The target is a phospholipase D, or possibly one domain of it, from the Bacteroidota/Chlorobiota group. Its site is a largely polar surface of helices and loops, here paired with a 66-residue helical minibinder.

Target sequence: MEQISKAYFSPGDDCFNAVKQYLENAKTSLQICVFTISDNRISEIIKDLYHGGIDLRIITDNDKRFDEGSDIESLLKTGVRIKADDSNQHMHHKFAIIDNKIVLTGSFNWTRSASKVNYENMLVINHINTVNQYIIEFEKLWNKFNHISLNNNIKS

Starting binder: SRTLEENIAYAKAVLARLRELKEEGASSEVLDVALDQLLNLEDEVPDEDKELFERYSDEGARIARQ

Predicted starting complex, target first:
Amino acid sequence: MEQISKAYFSPGDDCFNAVKQYLENAKTSLQICVFTISDNRISEIIKDLYHGGIDLRIITDNDKRFDEGSDIESLLKTGVRIKADDSNQHMHHKFAIIDNKIVLTGSFNWTRSASKVNYENMLVINHINTVNQYIIEFEKLWNKFNHISLNNNIKS
Amino acid sequence: SRTLEENIAYAKAVLARLRELKEEGASSEVLDVALDQLLNLEDEVPDEDKELFERYSDEGARIARQ
């Protein structure tokens, strides 16, 4: 695999286009660790990957204040496995791991507003040691957090 | 799908909600996620309506920023 070390910036579509490109090229697995997802275009790509049989896991923040605009309920209805913290700490990560080989990370939230109205950055890398560090972090949180479900998605 | 009138009513309701969230001291991330309702709507309306809904999205962004 060629070395990847690329930076993308917003405002503008560069970060979104990179997320779209890398997600659409996923072949085997996708781990997403973001506070929420509210860009409907990204949520539709995730649903397509799920139906295509990818090994997909999402960690998000369980703060009900994000429910307005969030696509988490829609992703749950699709059948995507989603976990969230139930602690007093906020989950502020913004990263994804693709095929255990590529990491997307930075300040870029998976929101339309991050592209339209914010100055954000995103780094895409495939350096093996760094990717393994993100895998370890994701698995630590996945083992610590609880599944969220449709019947309790509305309640605190 | 919604009519133009239904989309206008929805956008105005989201703007009102953004003002409430701002007054309550919601974080920039909470405001940005709620703003996405307008930004998604702008993308999803017919082409002839996009300039109108861009104005709603611009107002929403102004509220979210101060």
């Amino acid at each position: 695999m060629e070395q990847i070390s690329k930076a993308y910036f917003s405002p503008g579509d560069d970060c979104f286009n990179a997320v779209k490109q890398y997600l659409e090229n996923a072949k085997t697995s996708l781990q997403i660790c973001v506070f929420t997802i509210s860009d409907n275009r990204i949520s539709e790509i995730i649903k397509d990957l799920y139906h295509g049989g990818i090994d997909l896991r999402i960690i998000t923040d369980n703060d009900k204040r994000f429910d307005e605009g969030s696509d988490i309920e829609s992703l749950l209805k699709t059948g995507v496995r989603i976990k969230a913290d139930d602690s007093n700490q906020h989950m502020h990560h913004k990263f994804a791991i693709i095929d255990n080989k590529i990491v997307l990370t930075g300040s870029f939230n998976w929101t339309r507003s991050a592209s339209k109205v914010n100055y954000e950055n995103m780094l895409v890398i495939n350096h093996i040691n760094t990717v393994n560090q993100y895998i370890i972090e994701f698995e630590k949180l996945w083992n610590k957090f609880n599944h969220i479900s449709l019947n309790n998605n509305i309640k605190s | 799908s919604r009519t133009l009138e239904e989309n206008i009513a929805y956008a105005k309701a989201v703007l009102a909600r953004l003002r409430e969230l701002k007054e309550e001291g919601a974080s920039s991330e909470v405001l940005d996620v709620a703003l996405d309702q307008l930004l998604n709507l702008e993308d999803e309306v017919p082409d002839e309506d996009k300039e109108l809904f861009e104005r709603y999205s611009d107002e929403g962004a102004r509220i979210a920023r101060q």

The binder's second helix lies across the site, running from target F66 to G69, past S113 and R112, to target N40. The first helix reaches target E68, and the third touches target V117. All structures and effects described here are computational predictions, judged at the interface rather than measured. Each mutant is compared with the parent sequence, the best design up to that point.

V33L+A34S+D36S is predicted to impair binding severely, and no reliable pose emerges. In the parent, V33 sits against target F35, T36, F66 and G69, A34 grazes target E68, and D36 hydrogen-bonds to target S38, R112 and S113. Serine is probably too short to sustain that network, though any of the mutations could contribute.

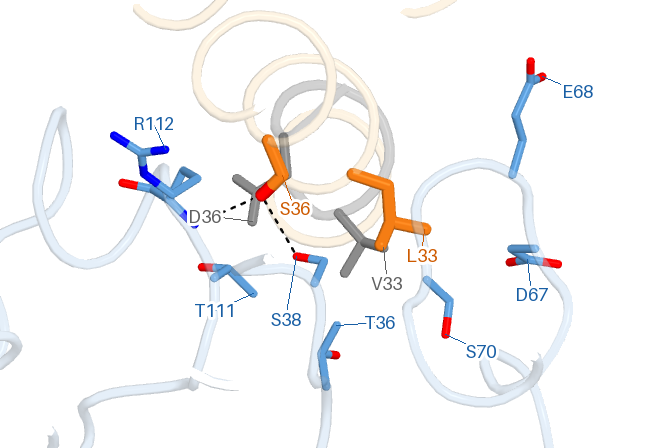
V33L and D36S near target T36, S38, E68 and R112, with old side chains in gray, new ones in orange and target residues in blue. The close-ups each come from a single predicted structure, whose polar contacts are dashed; a bond that most other predictions lack is treated as absent in the text.

With D32E+Q37H+L39V+N40M, predicted affinity decreases sharply. The model cannot place this mutant with confidence. The mutations disturb much of the second helix: D32 bonded to target S113 and N118, Q37 touched target G69, and L39 lay against target R112, S113 and K116. Methionine also lacks the amide that binder N40 offered to target S38 and N40.

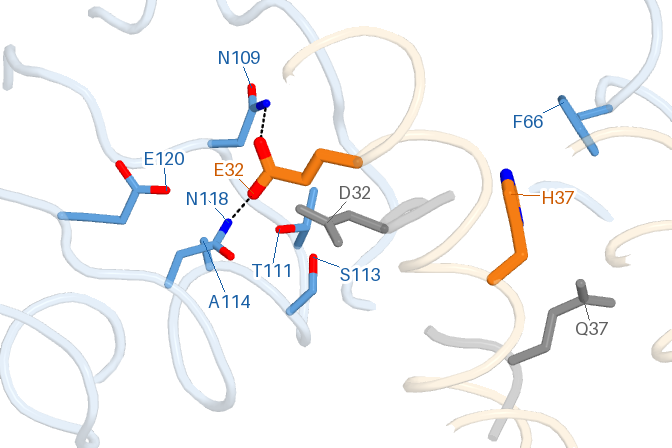
D32E and Q37H with target F66, S113 and N118.

E44H+R65W leaves predicted binding about the same, so the parent stays. H44 only brushes target N40, where glutamate made a hydrogen bond. W65 still rests on target V117 but gives up arginine's bond to its backbone. Neither bond seems essential here.

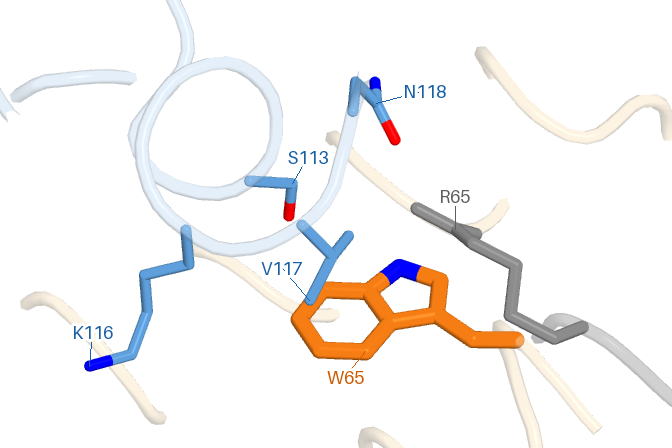
R65W beside target K116 and V117.

D32N+V33Q+D43W is predicted to improve binding and becomes the parent sequence. W43 trades a salt bridge with target R112 for packing against target N40, R41 and E44, whose long side chains can plausibly cradle an indole. N32 keeps the hydrogen bond to target N118, while Q33 settles against target D67. Binder L35 also gains contact with target V117. The benefit cannot be assigned to one mutation.

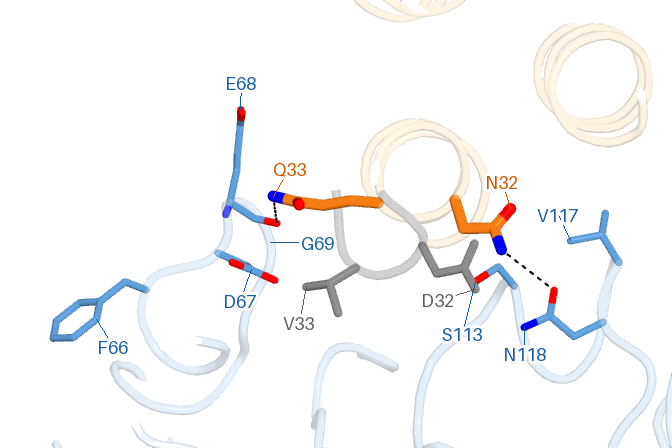
V33Q and D32N among target D67, E68, S113 and N118.

Predicted affinity increases with Q37L+E44R, and both mutations are carried forward. L37 packs against target E68, as glutamine did. R44 retains the hydrogen bond to target N40 and adds a salt bridge to target E44. Replacing an acid with a base near that glutamate may explain the gain, although leucine may help too.

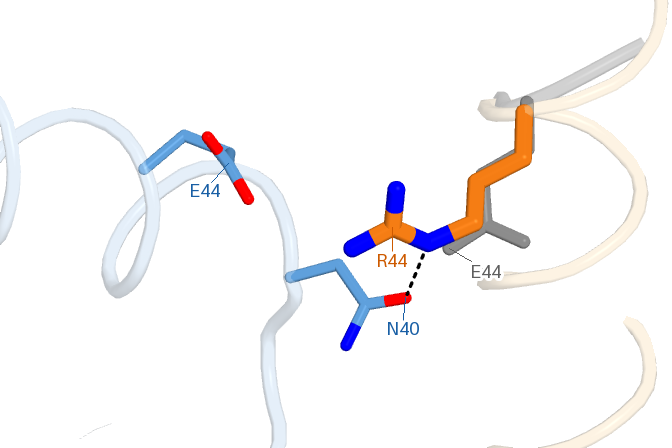
Binder E44R facing target N40 and E44.

L35Q+R65V is predicted to weaken binding. Both original side chains lean on target V117, whereas Q35 scarcely reaches it and V65 makes no lasting contact. Uncovering this hydrophobic spot is a likely cost, and the salt bridge from binder D58 to target K116 also disappears.

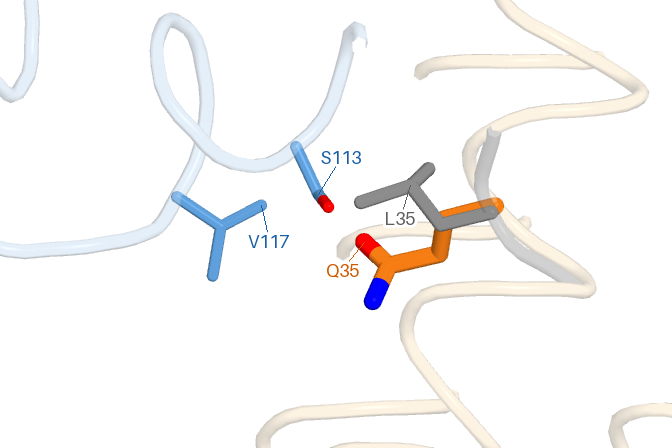
L35Q next to target S113 and V117.

For Q33V+L39Y+W43D+D58E, predicted affinity falls steeply. V33 and Y39 largely preserve the old contacts, but E58 lets go of target K116. D43 forms salt bridges with target R41 and R112, yet approaches the like charge of target D39 and abandons tryptophan's packing on target N40 and E44. The new bridges apparently do not cover the losses.

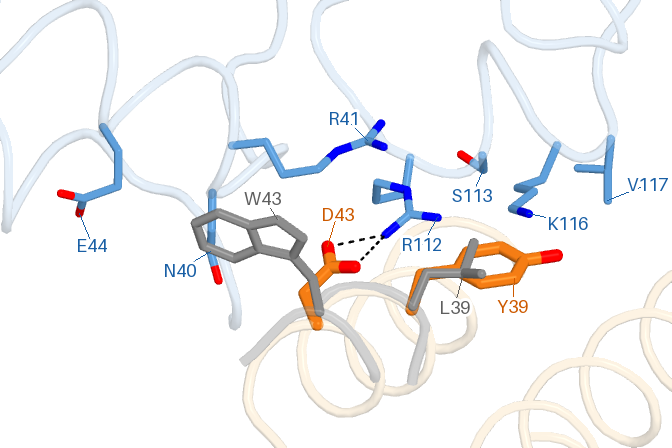
L39Y and W43D with target N40, R41, E44, R112 and K116.

Q33N+L35I+L37V+A61G is predicted to impair binding greatly. N33 gains a hydrogen bond to target D67 and V37 still touches target E68. However, I35 loses target V117, G61 loses target K116, and binder D58 and R65 detach from the same pair. Glycine and β-branched residues are also poorer helix formers, which may add to the damage.

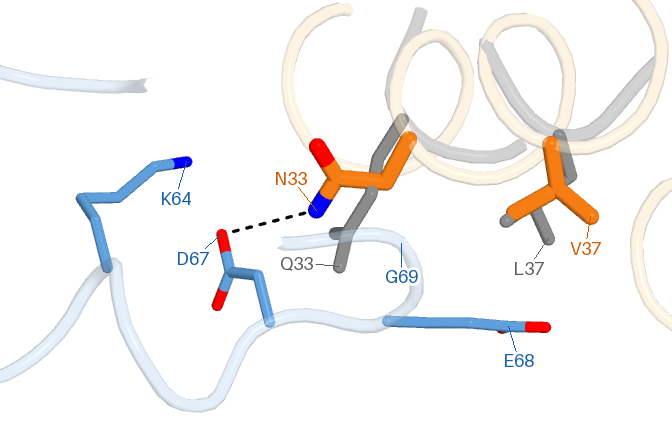
Q33N and L37V near target D67, E68 and G69.

L39W+N40S brings a large decrease in predicted affinity, with no dependable pose. L39 normally fits against target R112 and K116, and binder N40 bonds to the backbone of target S38 and N40. Tryptophan may fit poorly, serine may fall short, or both.

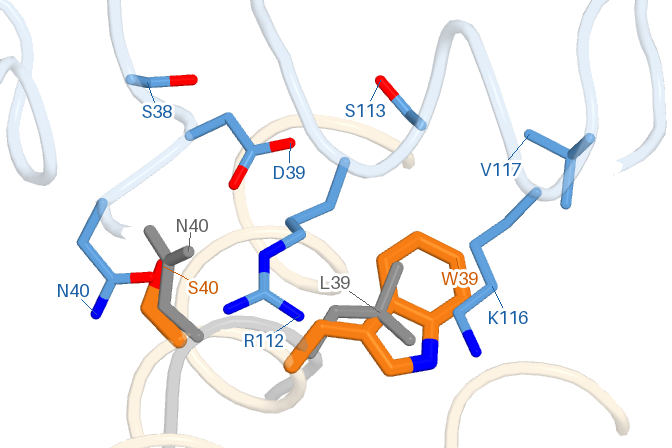
Binder L39W and N40S with target S38, N40, R112 and K116.

R17V+E29L+L39I is predicted to weaken binding drastically, and its placement is uncertain. Valine cannot make R17's salt bridge to target E68, while isoleucine reshapes the side chain lying against target R112 and K116. E29 has no stable contact in this parent, so its part is unclear.

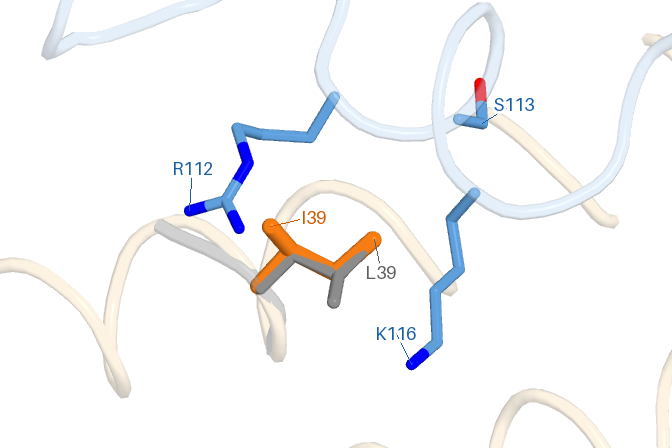
L39I, overlaid on the parent's pose, with target R112, S113 and K116.

Predicted affinity decreases substantially with L37F+L39E+A61S+R65Q. The binder shifts, with F37 moving from target E68 to F66, G69 and S70. E39 pairs with target K116, but S61 and Q65 lose their hold on target K116 and V117. The links from binder R17 and N32 to target E68 and N118 also break, seemingly outweighing the new packing.

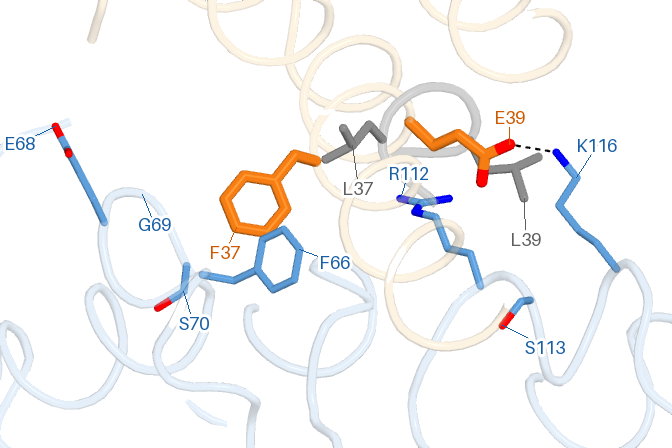
L39E and L37F with target F66, G69, S70, R112 and K116.

E29W+L35Y+R65E is predicted to impair binding markedly. No convincing pose is found, so the cause is uncertain. E29 had no persistent partner, but L35 and R65 both covered target V117, which a bulky phenol and an acid may suit less well.

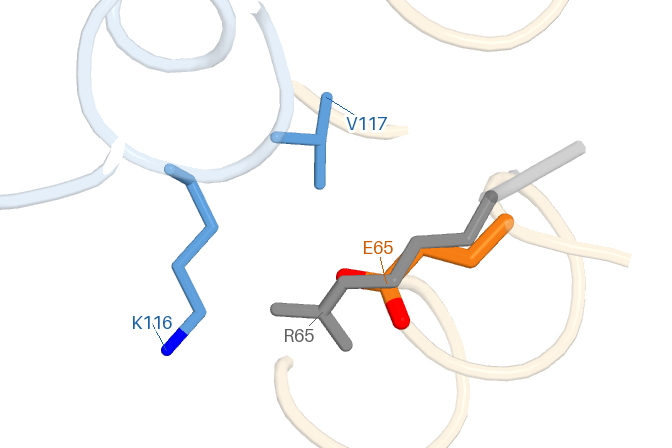
R65E, overlaid on the parent's pose, beside target K116 and V117.

N32K+W43Y lowers predicted affinity. K32 keeps the bond to target N118 and adds packing on target V117, while Y43 retains tryptophan's partners and hydrogen-bonds to target E44. Binder R44, however, loses its salt bridge to that glutamate and its packing on target N40. The mutated residues' own contacts do not explain the decline.

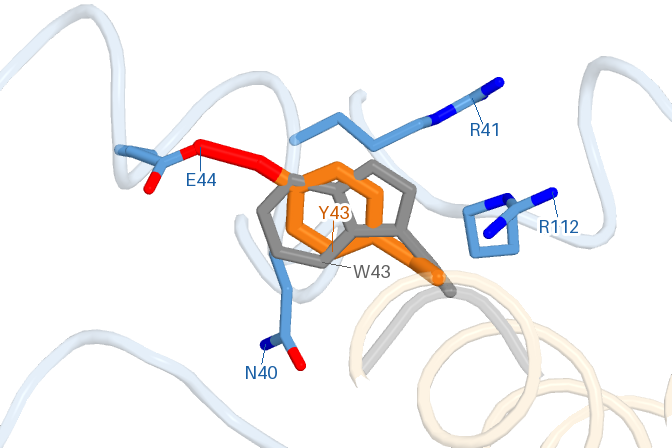
W43Y against target N40, R41 and E44.

N32D+L37R+L39Y+W43D is predicted to weaken binding considerably. D32 regains a backbone bond to target S113, Y39 packs much as leucine did, and R37 and D43 form salt bridges to target E68 and R112, respectively. Yet the tryptophan packing is gone, and binder L35 leaves target V117. Again, exposed ion pairs seem a poor exchange for covered surface.

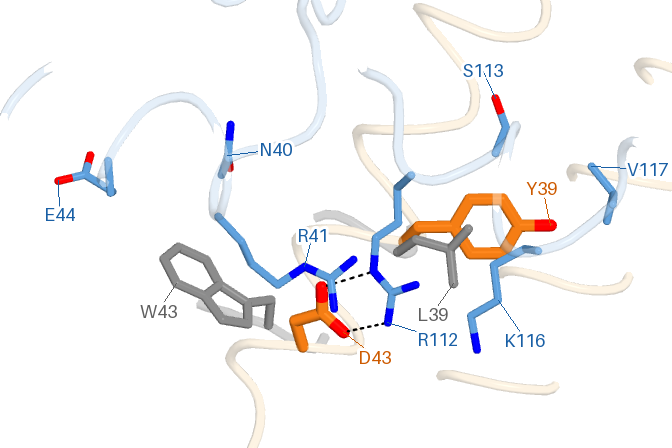
L39Y and W43D among target R41, E44, R112, S113 and K116.

Y10F+K12D+V45M+D47P is predicted to strengthen binding, making it the parent sequence. Y10 only skimmed target E68, and none of the new residues touches the target consistently, so contacts offer no explanation. An indirect effect on the fold is possible, since proline often suits the start of a helix, here the third.

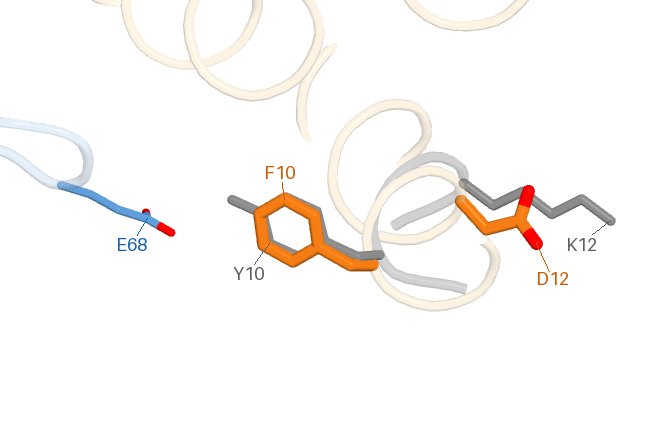
Y10F and K12D, shown with target E68.

With D36W+W43Q+A61Y, predicted affinity drops heavily and no trustworthy pose remains. Tryptophan cannot reproduce D36's carboxylate bonds to target S113. Glutamine offers target N40, R41 and E44 less surface than W43 did, and tyrosine may crowd the spot where A61 meets target K116.

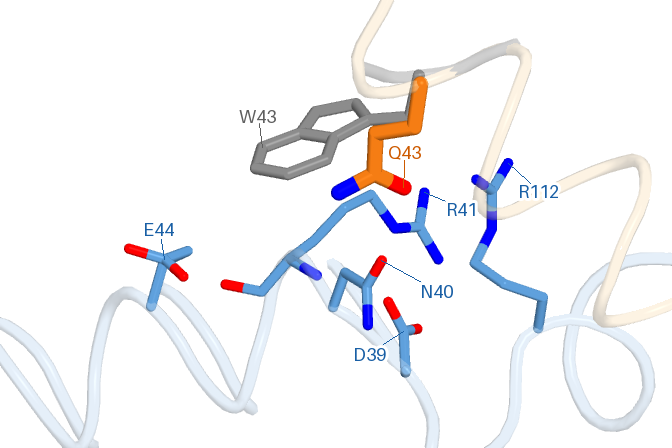
W43Q, overlaid on the parent's pose, with target N40, R41 and E44.

N32Q+D36E+L39F+D58E is predicted to impair binding strongly. Q32, F39 and E58 keep their predecessors' main partners, but E36 leaves target S113 for S38, E68 and G69. Binder R17, L35 and N40 also lose links to target E68, V117 and the S38 backbone, respectively. Aspartate's short reach may be what keeps the helix in register.

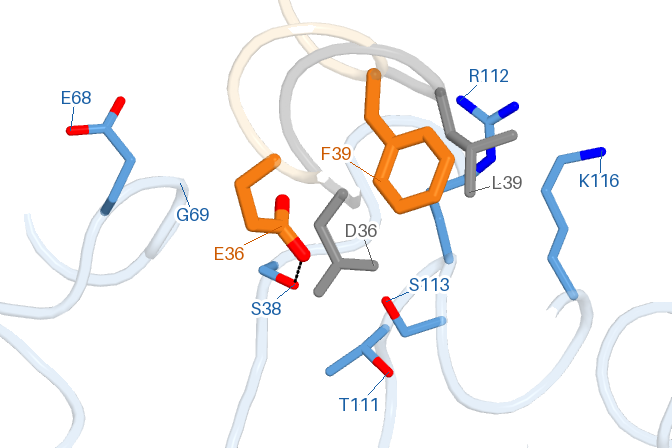
D36E and L39F with target S38, E68, R112, S113 and K116.

The best design overall carries Y10F+K12D+D32N+V33Q+Q37L+D43W+E44R+V45M+D47P. Its interface is confidently modelled, and its predicted binding is far better than the starting design's.

Final binder: SRTLEENIAFADAVLARLRELKEEGASSEVLNQALDLLLNLEWRMPPEDKELFERYSDEGARIARQ

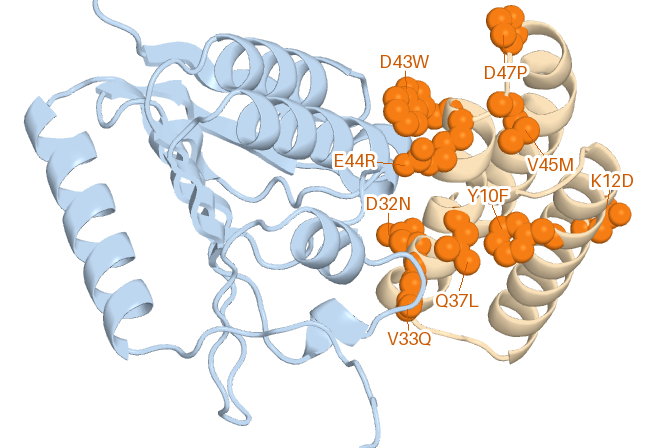
The final complex, with the target in pale blue, the binder in pale orange and side chains that differ from the start as orange spheres.

For this target, the predictions favor a second helix with compact polar anchors: aspartate at 36 for target S113, asparagine at 32 for target N118, and asparagine at 40 for the backbone of target S38 and N40. Around these they favor leucines at 35, 37 and 39, against target V117, E68 and the R112/K116 pair, respectively, and glutamine at 33 against target D67. Tryptophan at 43 covers target N40, R41 and E44, with arginine at 44 bonding to target N40. At the edges, binder R17 and E29 pair with target E68 and K64, while D58, a small A61 and R65 hold target K116 and V117.

The predictions disfavor replacing D36, L39 or W43, uncovering target V117, and trading packing for extra salt bridges. Because every mutant combines several mutations, these preferences are inferred from recurring patterns, and none is established for a single position alone.